Interviewer: What is the target, and where is its site?

Designer: It is a bacterial flagellar protein of the FlbD family. The site combines a helix, whose hydrophobic face is bordered by charges, with neighbouring strands.

Interviewer: The target sequence is: MIKLTRLNGSELYLNQDLIKSIEEKPDTTIELINGDRILVREQPDEIIDRIIAFRLRIVRLAGGDAQTTQSNVKSTNSFSFFPYF

The starting binder, a 92-residue helical minibinder, is: SRRERLRREGPALVVVIEEADRAVAESIRSIENGDTSGSAKRSQKFHLVLGKRLLGMYLDLAEELGSPSAFARARVFQARIDELERLMKEAQ

Folding the sequences together gives this model.
Amino acid sequence: MIKLTRLNGSELYLNQDLIKSIEEKPDTTIELINGDRILVREQPDEIIDRIIAFRLRIVRLAGGDAQTTQSNVKSTNSFSFFPYF
Amino acid sequence: SRRERLRREGPALVVVIEEADRAVAESIRSIENGDTSGSAKRSQKFHLVLGKRLLGMYLDLAEELGSPSAFARARVFQARIDELERLMKEAQ
């Protein structure tokens, strides 16, 4: 979850996996995958950085699969990542 | 510092880039399938911006490490980001 601030100053914790898009018009609007929209005080760049920071934290705690993907991944070139589509 | 964080987080950054690459690929398919809705365009832009930010972070890491394999990974991701951006411009 990432911490954001509603326009009225109240706190919001948002599951970043629910984010479909972020726009600035002129307030920052987060569109969720269910069609709901949330207005927040943070700028889009700040939200992007918080999303990335949180994802990095989660992967680090989980011990991501990329840490084991050396030259042994066979159906692809030496730097191919899993999963493919 | 940011550089120290990136070195510590390098392996995790590869995983996050894989996630972002899937989202970029999904956006490419969305355009190729003819989805021109405003919502789709906003999502495509979101994935592009996120991908570019991650690419920049990974390029910084590759430079610090001096790693040919890290640069090769970055080039693959960059190519998909460039493809999405090109398709978005053509769809406008």

How are its mutants judged?

Designer: All structures and effects are computed predictions, with nothing measured in a lab.

Interviewer: Binder V15 rests on target V59, and binder R73 grazes target F79. Does the V15Q, R73F mutant lose affinity?

Designer: No, predicted affinity is preserved, and the starting design stays. Q15 still meets target V59, perhaps through its methylene groups, while F73 has no lasting contact.

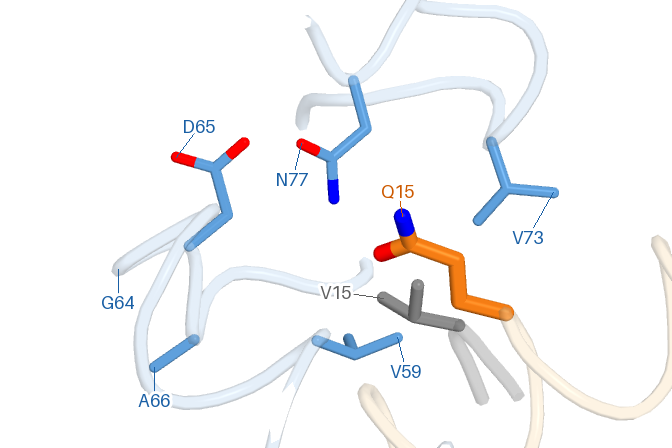
V15Q near target V59, with the old side chain gray, the new one orange and target residues blue. In every panel, a dashed line is a polar contact in that particular model; the discussion ignores those that don't recur across predictions.

Interviewer: Binder E9 forms a salt bridge with target R60, S39 hydrogen-bonds to target K20, and R29 has no steady partner. Is E9V, R29W, S39R an upgrade?

Designer: No, a predicted downgrade, with a shifted pose. V9 touches target R60 without the bridge. R39 pairs with target E31 and bonds to nearby backbone, but approaches the positive target K20. Lost attraction and new repulsion may outweigh those gains.

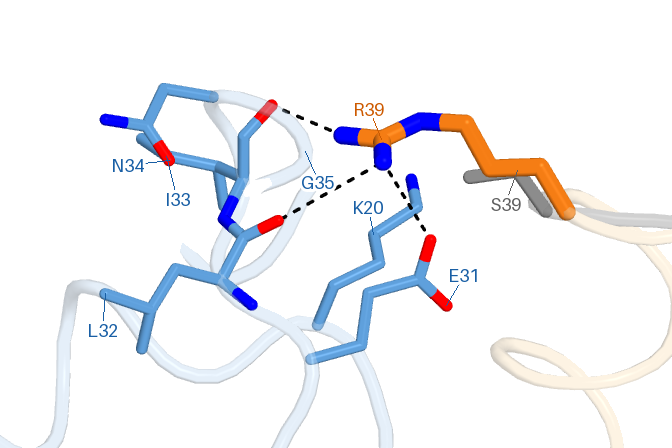
S39R with target K20, E31, L32 and I33.

Interviewer: E9A also replaces that partner of target R60, and V16T changes a valine lying against target R55 and L56. Does this mutant bind less or more avidly?

Designer: Far less avidly, in the model. A9 only brushes target R60, T16 loses target L56, and binder E19 loses its bridge to target R55. Losing charge pairs and hydrophobic contact together probably explains it.

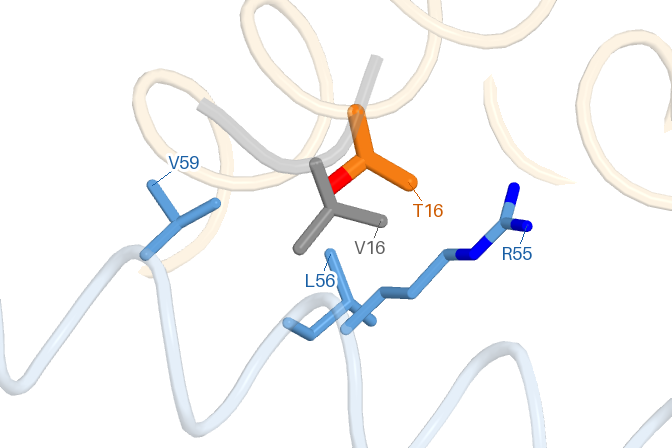
V16T with target R55, L56 and V59.

Interviewer: Binder L13 touches target L56, E18 has no steady partner, and R53 lies across target I48 and I52 while bridging to D49. With L13F, E18D and R53W, would the complex be more or less stable?

Designer: Far less stable, by prediction. The binder cannot be placed reliably, so contacts offer no explanation. Losing the arginine is one suspect.

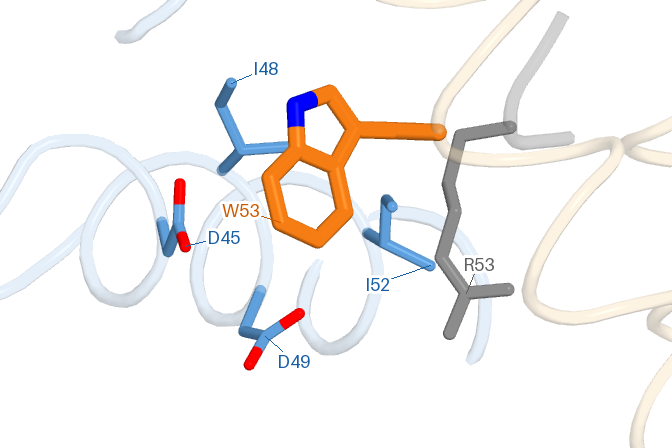
R53W with target D45, I48, D49 and I52.

Interviewer: What are A25M, R53L and R73F likely to do to binding? They replace that same arginine, an alanine without steady contact, and the arginine grazing target F79.

Designer: Likely diminish it greatly, again with no trustworthy predicted pose. Both mutants lacking R53 fare badly, suggesting that hydrophobic bulk cannot replace its charged tip, though neither isolates it.

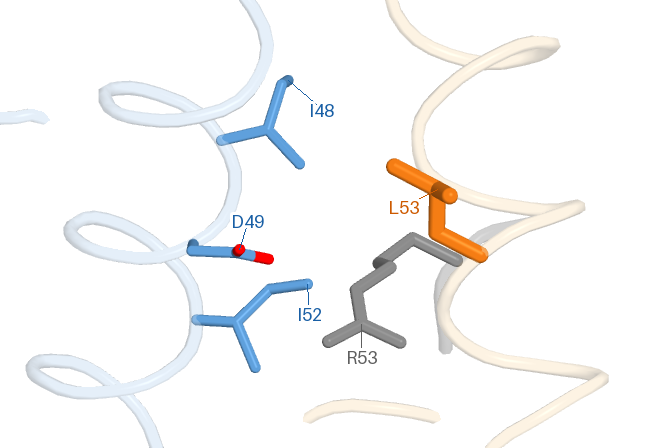
R53L, laid onto the earlier design's pose, with target I48, D49 and I52.

Interviewer: Binder F46 nestles among target I19 through I22, I48 and I51. A12 touches target V59, and E26 has no steady partner. Does A12I, E26R, F46I lose affinity?

Designer: Yes, much predicted affinity is lost. The binder shifts, I12 reaches target R60, and R26 bonds to the backbone of target F85, but I46 merely skims target I19. Isoleucine probably cannot span the space between strand and helix as the ring does.

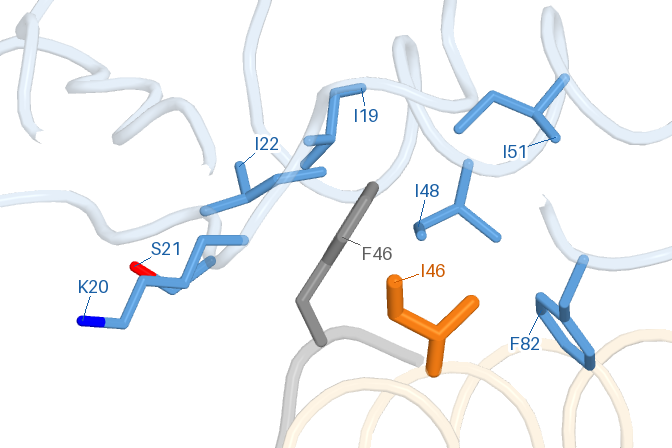
F46I with target I19 through I22, I48 and I51.

Interviewer: Binder R22 and A25 make no lasting target contact. Is R22N with A25V an upgrade?

Designer: No, more of a predicted sidegrade, so neither is kept. The pose moves, but N22 only grazes target S78 and V25 finds no partner, so there seems little to gain.

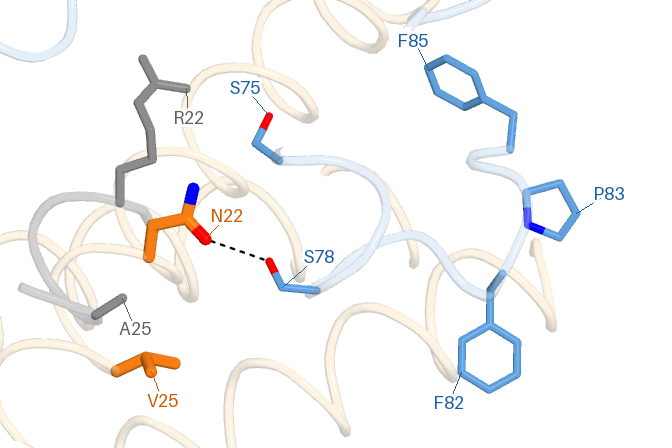
R22N and A25V with target S78, F82 and F85.

Interviewer: Binder R42 bridges to target E23 and E31, and R73 brushes target F79. Does R42D with R73H bind less or more avidly than the best design so far?

Designer: Less avidly, the model predicts. In a shifted pose, D42 pairs with target K20 but sits near the negative target E31, and H73 meets target Y84. Binder E19 also loses its bridge. The acidic patch plausibly prefers a positive partner.

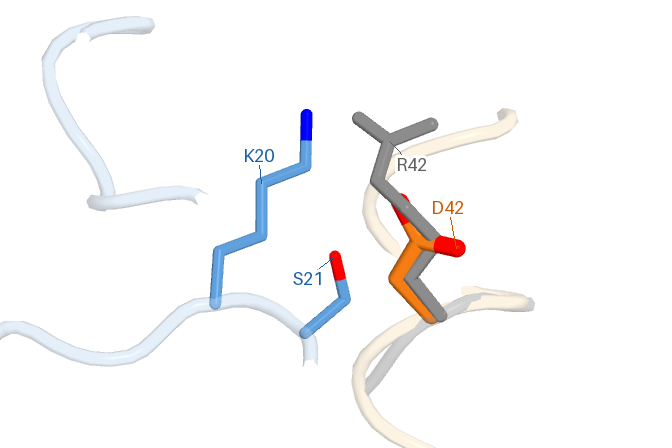
R42D with target K20 and S21, the old binder laid onto the new pose.

Interviewer: Binder L13 leans on target L56, and F46 sits between the target's strand and helix. With L13F and F46Y, would the complex be more or less stable?

Designer: More stable, as computed, making this the best design so far. The pose adjusts, yet both residues keep their partners. Larger aromatic side chains may fill the same spaces more snugly, though the credit cannot be divided.

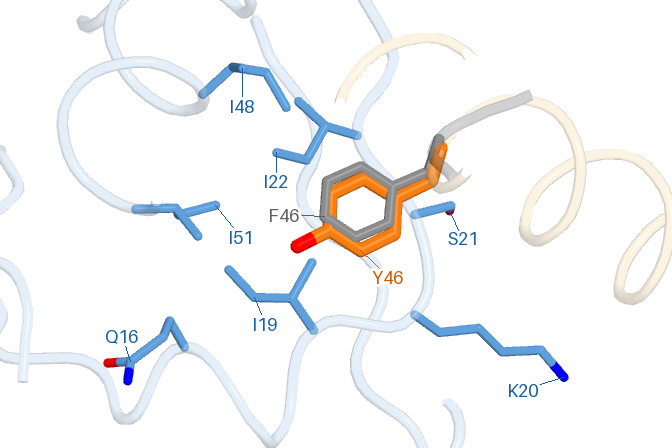
F46Y with target I19 through I22, I48 and I51.

Interviewer: In that design, F13 touches target L56, while G10 and Q78 have no steady partners. What are G10A, F13L and Q78R likely to do to binding?

Designer: Diminish it, the predictions say. L13 still meets target L56, and the other two remain unengaged. This hints that the ring at 13 helps, but the accompanying mutations leave doubt.

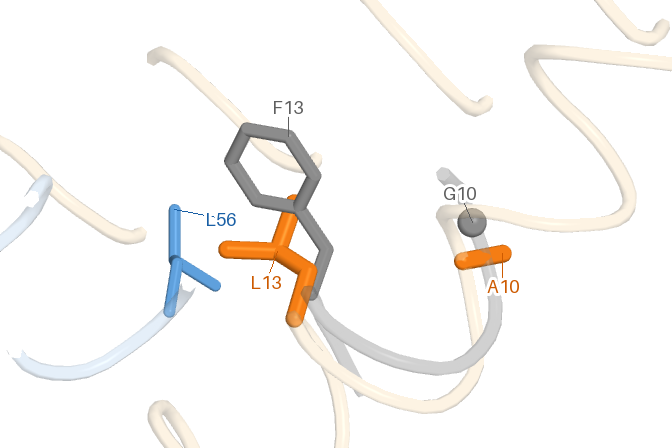
F13L and G10A with target L56.

Interviewer: Binder E19 bridges to target R55, and L54 rests on target I52. Does E19Q with L54F lose affinity?

Designer: Yes, modelled affinity falls sharply. Q19 hardly reaches target R55, while F54 touches target I52 and L56 in a shifted pose. The lost bridge, crowding by the ring, or both could be responsible.

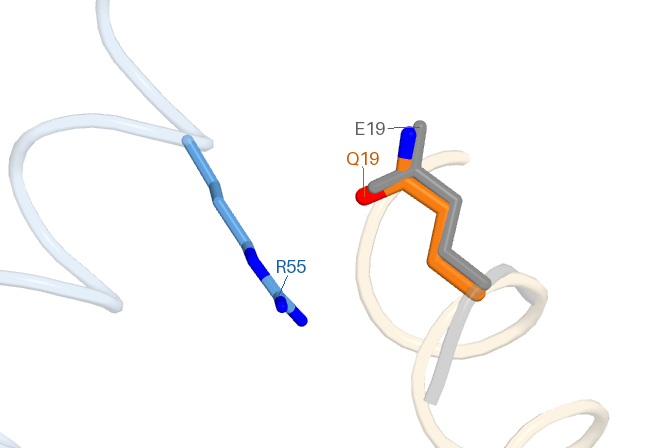
E19Q with target R55.

Interviewer: Binder A12 now sits against target V59 and R60, and S43 against target K20. Is A12Q with S43R an upgrade?

Designer: No, a computed downgrade. Both keep their partners, and R43 adds a hydrogen bond to the backbone of target K20. The contacts don't explain the decline.

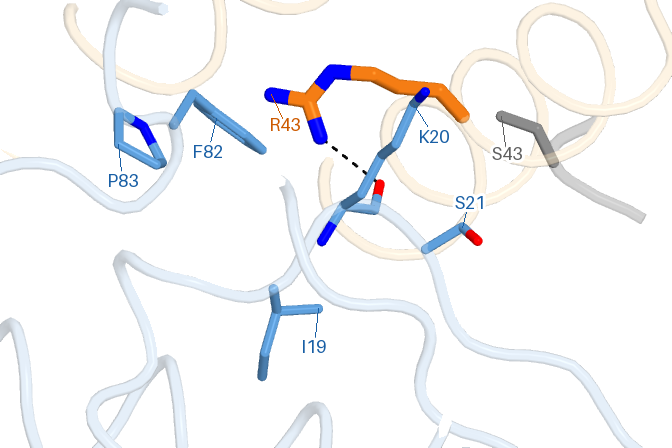
S43R with target I19, K20 and S21.

Interviewer: Binder L50 lies on target I48 and I52, V49 skims target I48, and R8 now has no steady contact. Does R8A, V49A, L50F bind less or more avidly?

Designer: More avidly, by prediction, and all three join the best design so far. F50 also reaches target I51, while binder Y46 gives up target I48 and I51, and binder R53 gains a bridge to target D45. The alanines add no contacts, so fuller coverage of the hydrophobic face is a plausible reason, though L50F is not isolated.

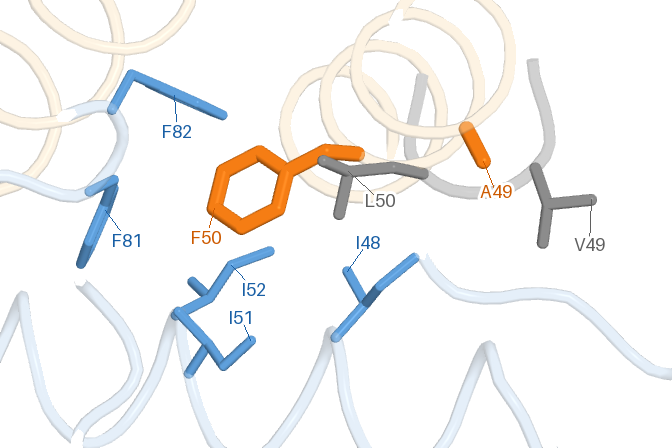
L50F and V49A with target I48, I51 and I52.

Interviewer: Binder E9 now only brushes target R60, and S67, in a loop, has no steady partner. With E9M and S67D, would the complex be more or less stable?

Designer: About equally stable in the model, so neither is carried forward. The pose shifts and M9 settles against target L56 and R60. Extra contact from this flexible side chain apparently adds little.

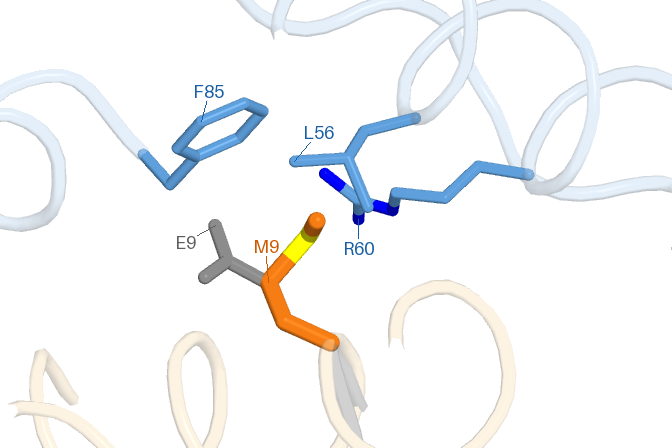
E9M with target L56 and R60, the old binder laid onto the new pose.

Interviewer: Binder F50 covers target I48, I51 and I52, K45 grazes target E23, and E18 is unengaged. What are E18K, K45F and F50G likely to do to binding?

Designer: They are expected to diminish it greatly. G50 scarcely reaches target I48 and I52, and the other two make no lasting contact. Glycine probably leaves a hole in the interface and may loosen the binder's helix.

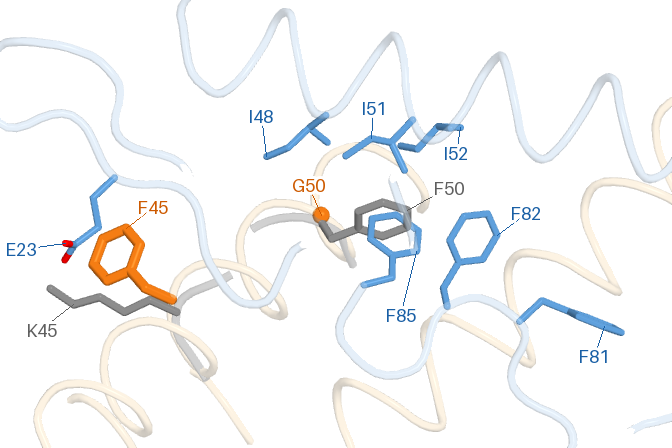
F50G and K45F with target E23, I48, I51 and I52.

Interviewer: Binder E9 skims target R60, E19 bridges to target R55, and R73 has no steady partner. Does E9M, E19Q, R73K lose affinity?

Designer: No, predicted affinity is preserved, and the best design so far stays. In a shifted pose, Q19 gives up the bridge while M9 meets target L56 and R60. The bridge seems dispensable or compensated for here, which casts suspicion on L54F in the earlier pairing.

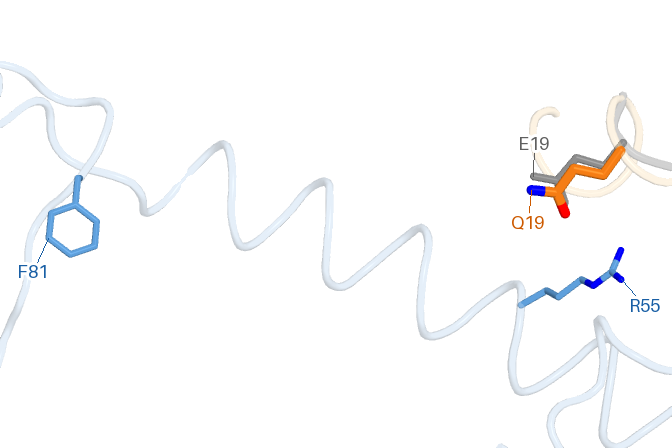
E19Q with target R55 and F81.

Interviewer: Which design is best overall?

Designer: The one carrying R8A, L13F, F46Y, V49A and L50F. It is predicted to be far better than the start, with a confidently modelled interface.

Its sequence is: SRRERLRAEGPAFVVVIEEADRAVAESIRSIENGDTSGSAKRSQKYHLAFGKRLLGMYLDLAEELGSPSAFARARVFQARIDELERLMKEAQ

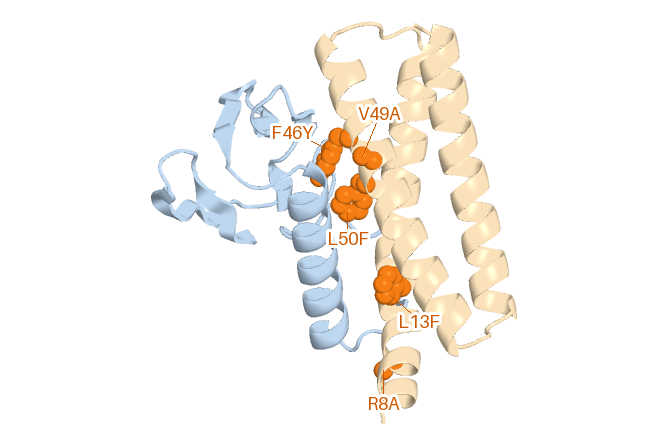
The final complex, with the target pale blue, the binder pale orange and side chains that differ from the start as orange spheres.

Interviewer: What does this target want from a binder?

Designer: The predictions favor aromatic rings at selected positions: Y46 against target I19 through I22, F50 over target I48, I51 and I52, and F13 on target L56. Around them sit nonaromatic hydrophobic residues, with A12 at target V59, V16 at target L56, and L54 and M57 at target I52.

They also favor arginines facing the acids, R42 at target E31 and R53 at target D45 and D49. Binder positions 15 and 73 look tolerant, as do 9 and 19 in the final design.

They argue against removing the rings at 46 or 50, replacing either arginine, making 16 polar, or enlarging 12, 43 or 54. Because every mutant combines mutations, each of these preferences is an inference.